Q: The target is the phosphocarrier protein HPr from Bacillota.

Target sequence: MIQFQVTVMVEGGLHARPAALLVNRAAQSQSKITLNKGDKQADGRSILGIMTLGVSQGDSLTVRVEGSDEEHVAEVIQQMFSHSL

Starting antibody Fv, numbered sequentially along each chain: VH: EVQLQESGPSLVKPSQTLSLTCSVTGDIEGFLTWSWIRKFPGNKLEYMGYIFLNGNPFYHPSLKSRISITRDTSKNQHYLQLSSVTTEDTATYYCANLVRGYWGEGTLVTVSA VL: DIVLTQSPATLSVTPGDSVSLSCRASQSIFNNLHWYQQKSHESPRLLIKYASSLHSGIPSRFSGSGSGTDFTLSINSVETEDFGMYFCQQRNPQSNTFGGGTKLEIK

Here is the predicted structure of the unmutated complex.
Amino acid sequence: MIQFQVTVMVEGGLHARPAALLVNRAAQSQSKITLNKGDKQADGRSILGIMTLGVSQGDSLTVRVEGSDEEHVAEVIQQMFSHSL
Amino acid sequence: EVQLQESGPSLVKPSQTLSLTCSVTGDIEGFLTWSWIRKFPGNKLEYMGYIFLNGNPFYHPSLKSRISITRDTSKNQHYLQLSSVTTEDTATYYCANLVRGYWGEGTLVTVSA
Amino acid sequence: DIVLTQSPATLSVTPGDSVSLSCRASQSIFNNLHWYQQKSHESPRLLIKYASSLHSGIPSRFSGSGSGTDFTLSINSVETEDFGMYFCQQRNPQSNTFGGGTKLEIK
Repeated sequence: MIQFQVTVMVEGGLHARPAALLVNRAAQSQSKITLNKGDKQADGRSILGIMTLGVSQGDSLTVRVEGSDEEHVAEVIQQMFSHSL
Repeated sequence: EVQLQESGPSLVKPSQTLSLTCSVTGDIEGFLTWSWIRKFPGNKLEYMGYIFLNGNPFYHPSLKSRISITRDTSKNQHYLQLSSVTTEDTATYYCANLVRGYWGEGTLVTVSA
Repeated sequence: DIVLTQSPATLSVTPGDSVSLSCRASQSIFNNLHWYQQKSHESPRLLIKYASSLHSGIPSRFSGSGSGTDFTLSINSVETEDFGMYFCQQRNPQSNTFGGGTKLEIK
């Protein structure tokens, strides 16, 4: 299990398009991806869950990745938040 | 089986640009991130930045105005450029894939008039 | 910036002793803490990933523990080849830092 914190950099937060990018990446993964904003939690494969987190630009999220490909998936997710999200 | 090797000049004059090459051999399937790290006299390690598989770089904020990391995927090489160097940039420079635990042998670069 | 503080700066031991090295983060990094060994004239060697996962080929006398801000590298029964520098690292893609190191030396 890998856990890390990211800062959302995309203007408008994790709205439909950024959320879809993350869901598409999660769908290619063999790992379970979980996002937390404080007490709110979302499945990384749930576009509605992610959007319901209410994430704005500058917010911090906790990401948990657990599975057979967790190191690879965590590396990809971290890169996405550094440049695209 | 995977090997990384840094190459470039060992002596650079102040105000010049330091340029290093990392050459990679072996099976790098699934390797995503290629990093540059330097070790100063006194054993202090500094993370400099990375280049991701898709060509996106990241640079440590303290270096962001002076650093460039690029790559040539056809040659399995990635490159570090650090402009406007001073004697404080004297260090051993490493390239690495940190996730897989592969490091180059390191190359000492001295900045001196 | 996330600061990693390693202590002690130097640890003098006899082969066969068991030791613990500390790394403390200025803010929570969850389990995103990695340990390296570096001997003179060698490149850093990855020992432990994600606080407690032993890297492939590393002897089982090495172990890691901790989460959040406080982390420990333990060496059970130090061997002569274990003397050298030990560094901790955190790998946040927007902040990536190393600790100042602990020198493990023969008493």

A: All structures and binding effects here are predicted by computation, not measured in a laboratory.

Q: What do heavy L32D, heavy F52Y and light F30V do?

A: They bring a large predicted loss. In the parent, heavy L32 rests against target H72 and E75, heavy F52 against target V76 and Q79, and light F30 against target Q3, F4, Q5 and T62. The variant cannot be placed reliably, so the cause is unclear.

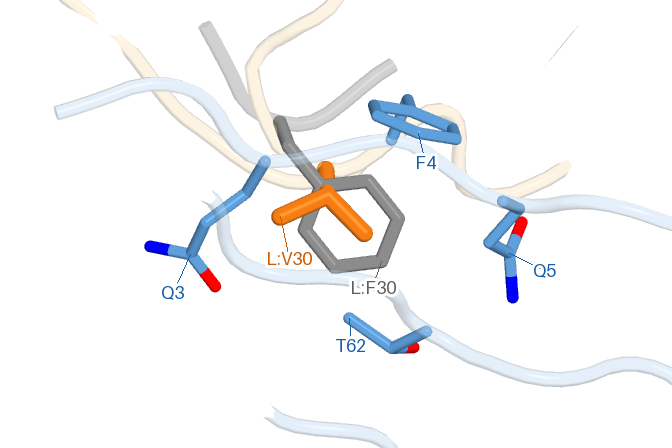
Light F30V near target Q3, F4, Q5 and T62, with the old side chain gray, the new one orange and target residues blue. Only one of the repeated predictions is pictured each time, with dashes for its possible hydrogen bonds; the discussion ignores those that don't recur across predictions.

Q: What about heavy F52L with light Y50N?

A: The pair is predicted to be very harmful. It removes the rings lying against target V76 and Q79 and against target I2 and E71. Lost aromatic packing may be responsible, but no dependable pose emerges.

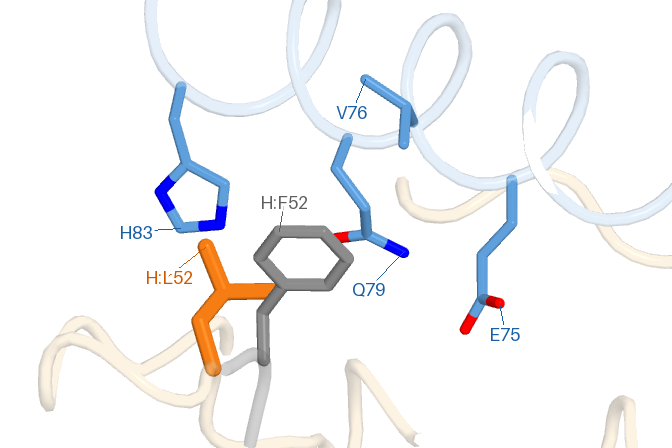
Heavy F52L beside target E75, V76, Q79 and H83.

Q: And heavy Y50R with light F30L and N31W?

A: Again the predicted loss is large, and the pose uncertain. Heavy Y50 only grazes the target in the parent, but light N31 hydrogen-bonds to the backbone of target M1 and Q3, where bulky tryptophan may not fit.

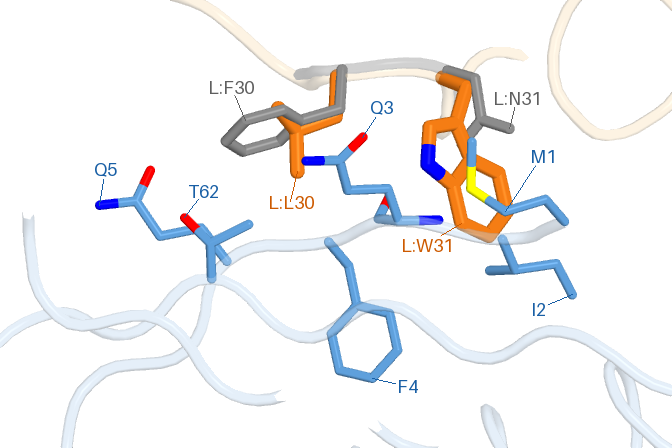
Light F30L and N31W, overlaid on the parent's pose, near target M1 to Q5.

Q: How do heavy L32V and light N92H fare?

A: They give a predicted loss. Histidine keeps the hydrogen bond to the target Q5 backbone. The shorter valine still touches target E75 but misses H72, and heavy T33 loses its backbone bond to target E75, suggesting a looser fit on the helix.

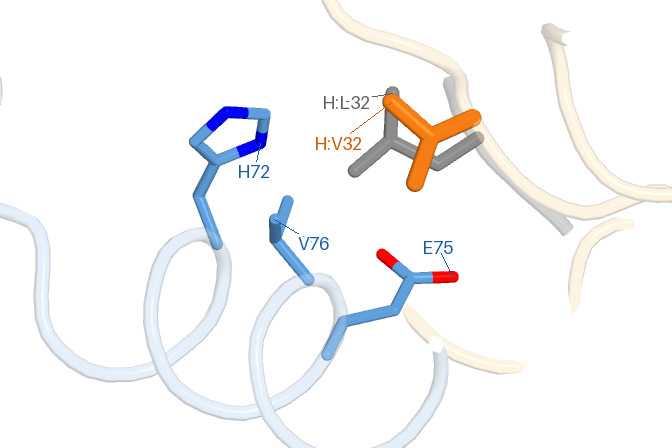
Heavy L32V beside target H72, E75 and V76.

Q: What if heavy L32V comes with heavy F52V?

A: That is also predicted to be harmful. The valines keep contact with target E75 and Q79 but give up H72 and V76, probably for lack of reach.

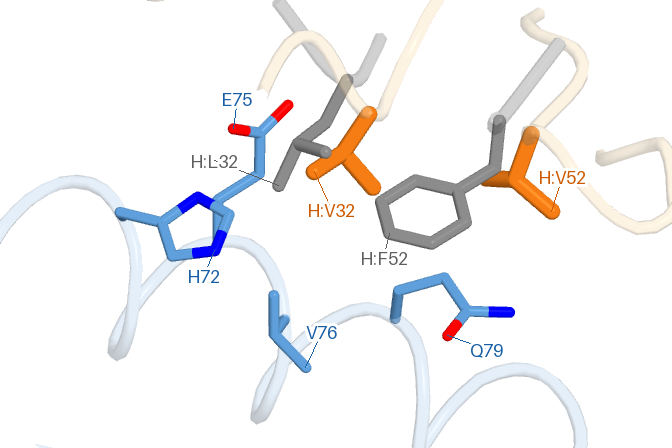
Heavy L32V and F52V beside target H72, E75, V76 and Q79.

Q: What follows from light N32I and Y50E?

A: A large predicted loss follows, with a different pose. Both new residues touch target H72, and the glutamate forms a salt bridge with target R25. The original tyrosine lies against target E71, so charge repulsion may drive the move.

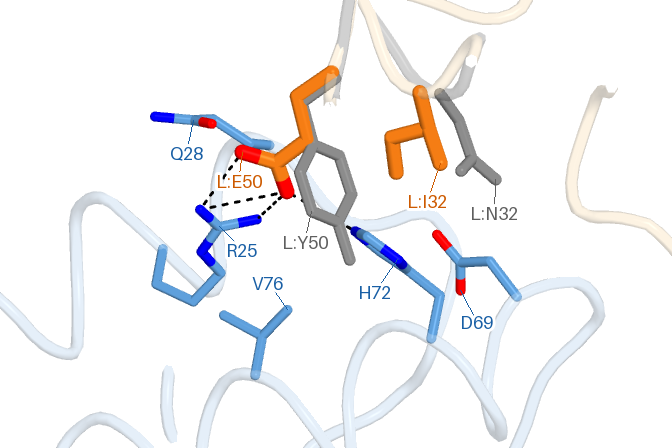
Light N32I and Y50E near target R25 and H72, with the parent overlaid on the new pose.

Q: How about heavy L32A, Y50M and N56S?

A: This step is a predicted loss, so the starting design remains the parent. Serine maintains contact with target H83, while methionine finds no lasting partner. Alanine, like valine before it, falls short of target H72.

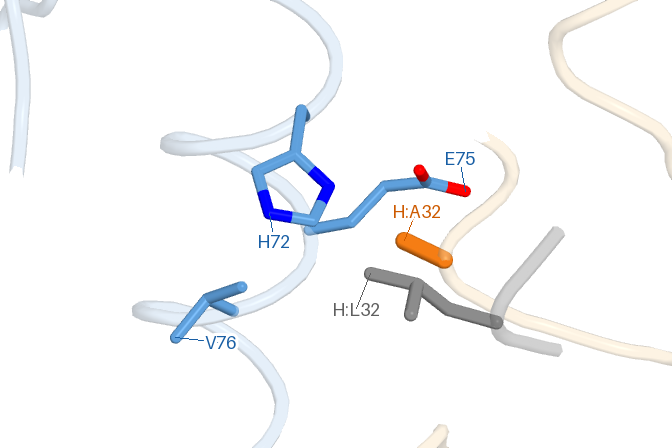
Heavy L32A beside target H72, E75 and V76.

Q: What do heavy F52Y and light P93F do?

A: They bring a predicted gain and form the new parent. Where proline touches only target Q78, phenylalanine spreads across E75, Q78 and Q79, and its backbone bonds to Q78. Tyrosine keeps target Q79 but loses V76. Broader helix coverage may help, though neither mutation is tested alone.

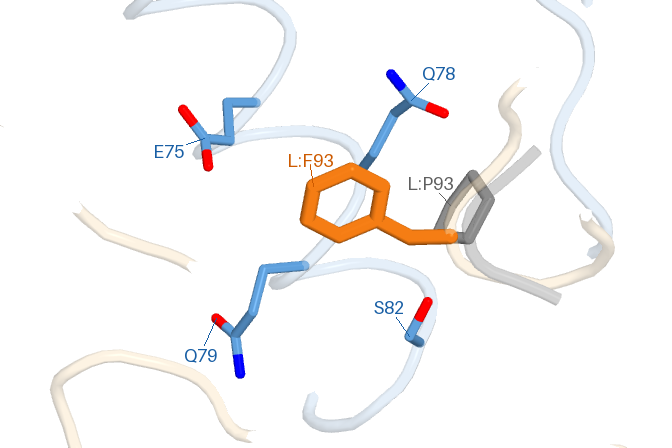
Light P93F beside target E75, Q78, Q79 and S82.

Q: And heavy N54S with light F30E and N31T?

A: They are predicted to be very harmful. Heavy position 54 has little contact either way. Glutamate adds hydrogen bonds to target Q3 and Q5, but threonine bonds to Q3 without reaching M1. Heavy T33 and P57 also lose bonds to target E75 and H83, which may outweigh the additions.

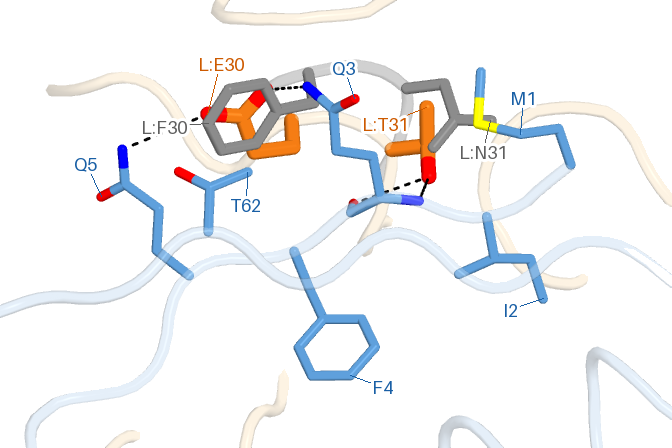
Light F30E and N31T near target M1 to Q5 and T62.

Q: What happens with heavy P57L, heavy R100K and light F93P?

A: The set is predicted to be helpful and is carried forward. The restored proline touches target Q78 and S82, so phenylalanine appears dispensable. Leucine keeps the backbone bond to target H83, and heavy position 100 still has no stable contact. Heavy Y50 and N56 gain hydrogen bonds to target Q79, a possible source of the benefit.

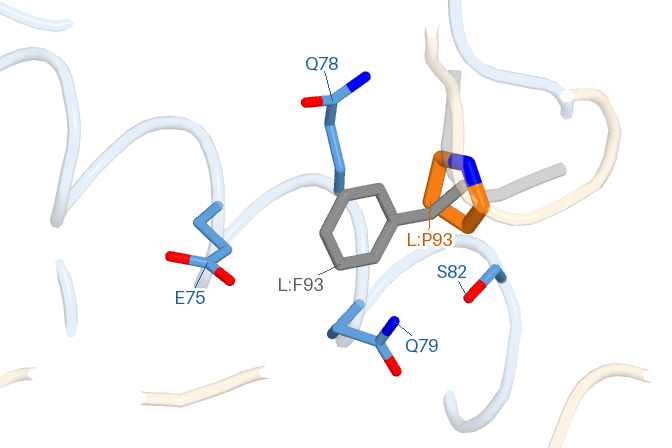
Light F93P beside target E75, Q78, Q79 and S82.

Q: How do light N32Y and R91H fare?

A: The predicted loss is large, and the pose changes. Light N32 bonds to the target Q3 backbone in the parent, whereas tyrosine bonds to that of target T7. Histidine engages target S82, where arginine has no steady partner. The rings may not suit the original arrangement.

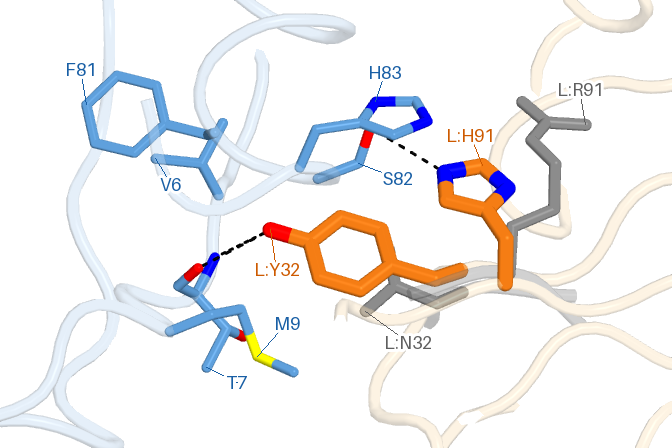
Light N32Y and R91H near target T7, M9 and S82, with the parent overlaid on the new pose.

Q: What about heavy T33V with light F30I and N31T?

A: That step gives a large predicted loss. Heavy T33 bonds to target E75 through both backbone and hydroxyl, while valine, similar in shape but nonpolar, makes neither bond. Isoleucine preserves the phenylalanine's contacts, but light T31 again misses target M1, so the damage may be shared.

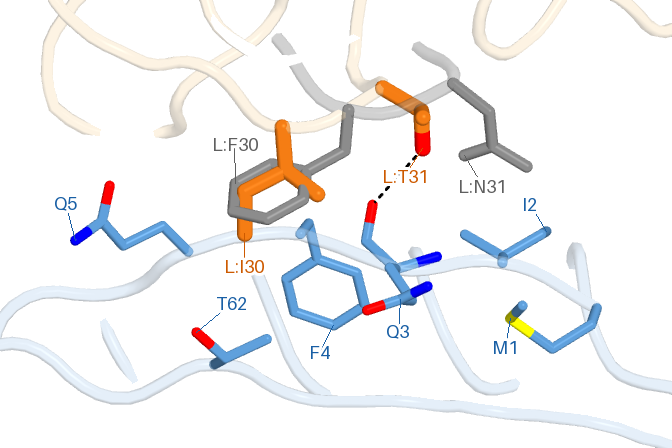
Light F30I and N31T near target M1 to Q5 and T62.

Q: And heavy T33A and N56R with light F30M?

A: These too are predicted to be very harmful. Alanine gives up the bonds to target E75, and arginine holds target H83 but loses Q79. Methionine covers the same residues as phenylalanine, which points toward the missing hydrogen bonds as the cause.

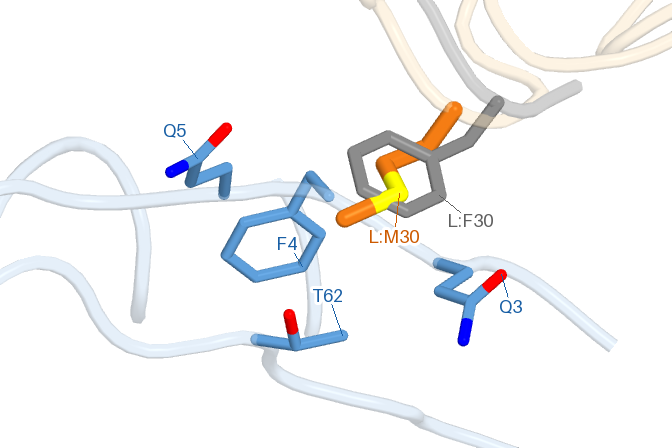
Light F30M near target Q3, F4, Q5 and T62.

Q: What comes of light S28E and F30G?

A: A predicted gain results, making this the parent. Glutamate now rests against target Q5, while glycine surrenders nearly all the ring's packing. Light N31 gains contact with target I2 and a backbone-to-backbone bond with target Q3, although light N32 loses its bond there. Glycine may let the loop settle against the strand, but its effect is not isolated.

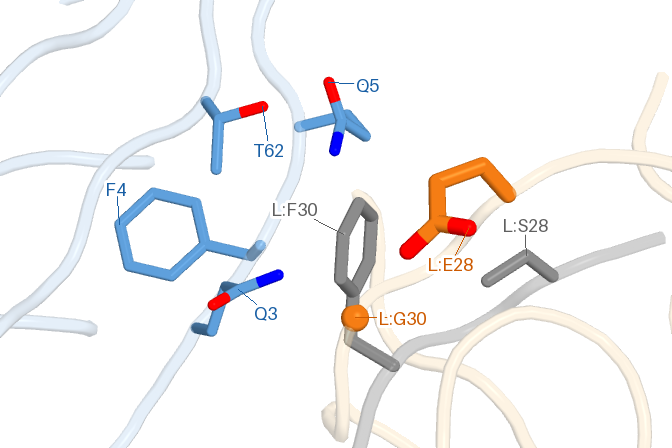
Light S28E and F30G near target Q3, F4, Q5 and T62.

Q: What do heavy L32P and Y52R do?

A: They cause a large predicted loss, despite a new salt bridge from arginine to target E75. Proline abandons target H72 and E75, and neighboring heavy T33 loses its backbone bond to E75, perhaps because proline distorts the loop.

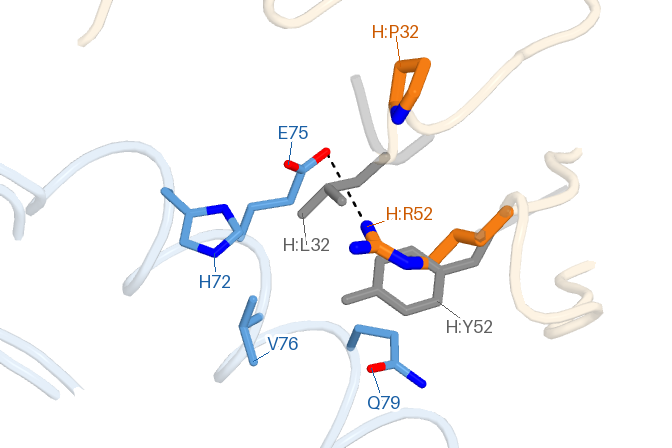
Heavy L32P and Y52R beside target H72, E75, V76 and Q79.

Q: How about heavy T33Y with light E28S?

A: The pair is predicted to be harmful. Tyrosine bonds to target Q79 and the E75 backbone, replacing threonine's bonds to the E75 side chain. Serine only brushes target Q5, where glutamate packs. Either change could account for the loss.

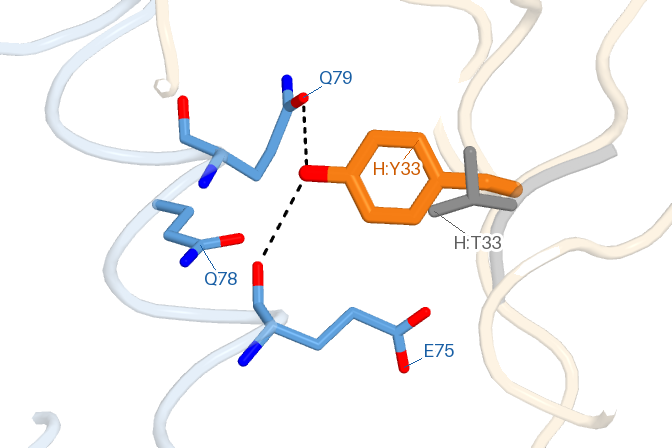
Heavy T33Y beside target E75, Q78 and Q79.

Q: And light I29V with N92D?

A: They are predicted to be harmless but offer no gain, so the parent stays. Both positions only skim the target before and after, which may explain the tolerance, although light R91 loses its backbone bond to target Q78.

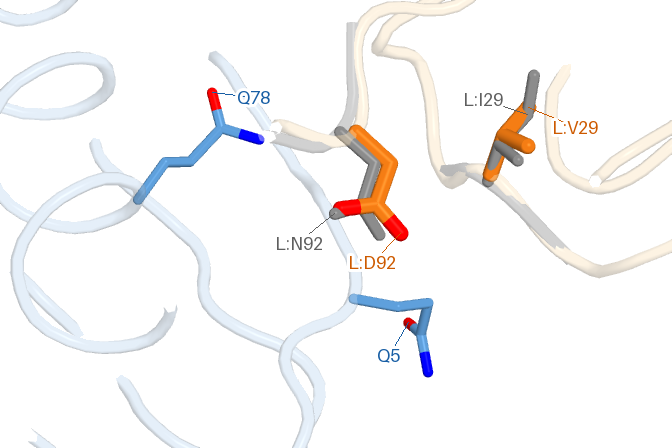
Light I29V and N92D near target Q5 and Q78.

Q: What happens with heavy L57D and light Y50E?

A: The result is a large predicted loss, with no reliable pose. Heavy L57 hardly meets target H83 in the parent, whereas light Y50 lies on target I2 and E71. Placing an acid beside E71 is again a plausible culprit.

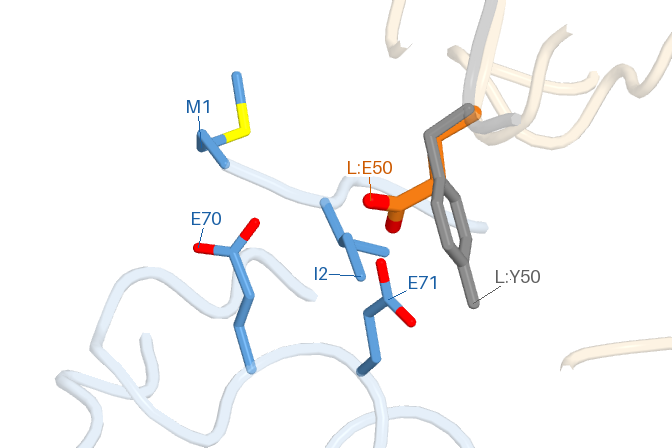
Light Y50E, overlaid on the parent's pose, near target M1, I2, E70 and E71.

Q: Which design is best overall?

A: It is the parent carrying heavy F52Y, P57L and R100K with light S28E and F30G. It shows a large predicted gain over the start, and its interface is confidently modelled.

Final sequence: VH: EVQLQESGPSLVKPSQTLSLTCSVTGDIEGFLTWSWIRKFPGNKLEYMGYIYLNGNLFYHPSLKSRISITRDTSKNQHYLQLSSVTTEDTATYYCANLVKGYWGEGTLVTVSA VL: DIVLTQSPATLSVTPGDSVSLSCRASQEIGNNLHWYQQKSHESPRLLIKYASSLHSGIPSRFSGSGSGTDFTLSINSVETEDFGMYFCQQRNPQSNTFGGGTKLEIK

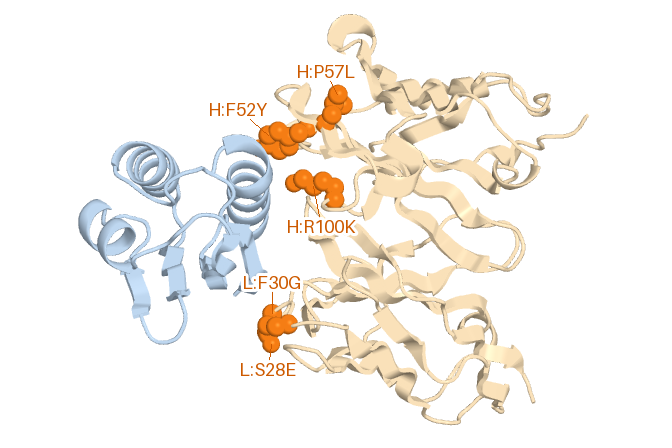
The final complex, with the target pale blue, the binder pale orange and side chains that differ from the start as orange spheres.

Q: What does this target want from a binder?

A: Along the target helix, the predictions favor leucine at heavy 32 to reach H72, and threonine at heavy 33 to hydrogen-bond with E75. Around target Q79 and H83, they favor an aromatic ring at heavy 52 and hydrogen bonds from heavy Y50 and N56. Light P93 suffices to cover target Q78 and S82, while target E71 suits the positive charge of light K49 and the ring of light Y50.

Along the target's first strand, they favor backbone hydrogen bonds from light N31, with glutamate at light 28 and glycine at light 30 as a pair.

They disfavor an acid at light 50, shorter side chains or proline at heavy 32, replacement of heavy T33, and bulky residues at light 31 or 32. Since every step combines mutations, these preferences for single positions remain inferences.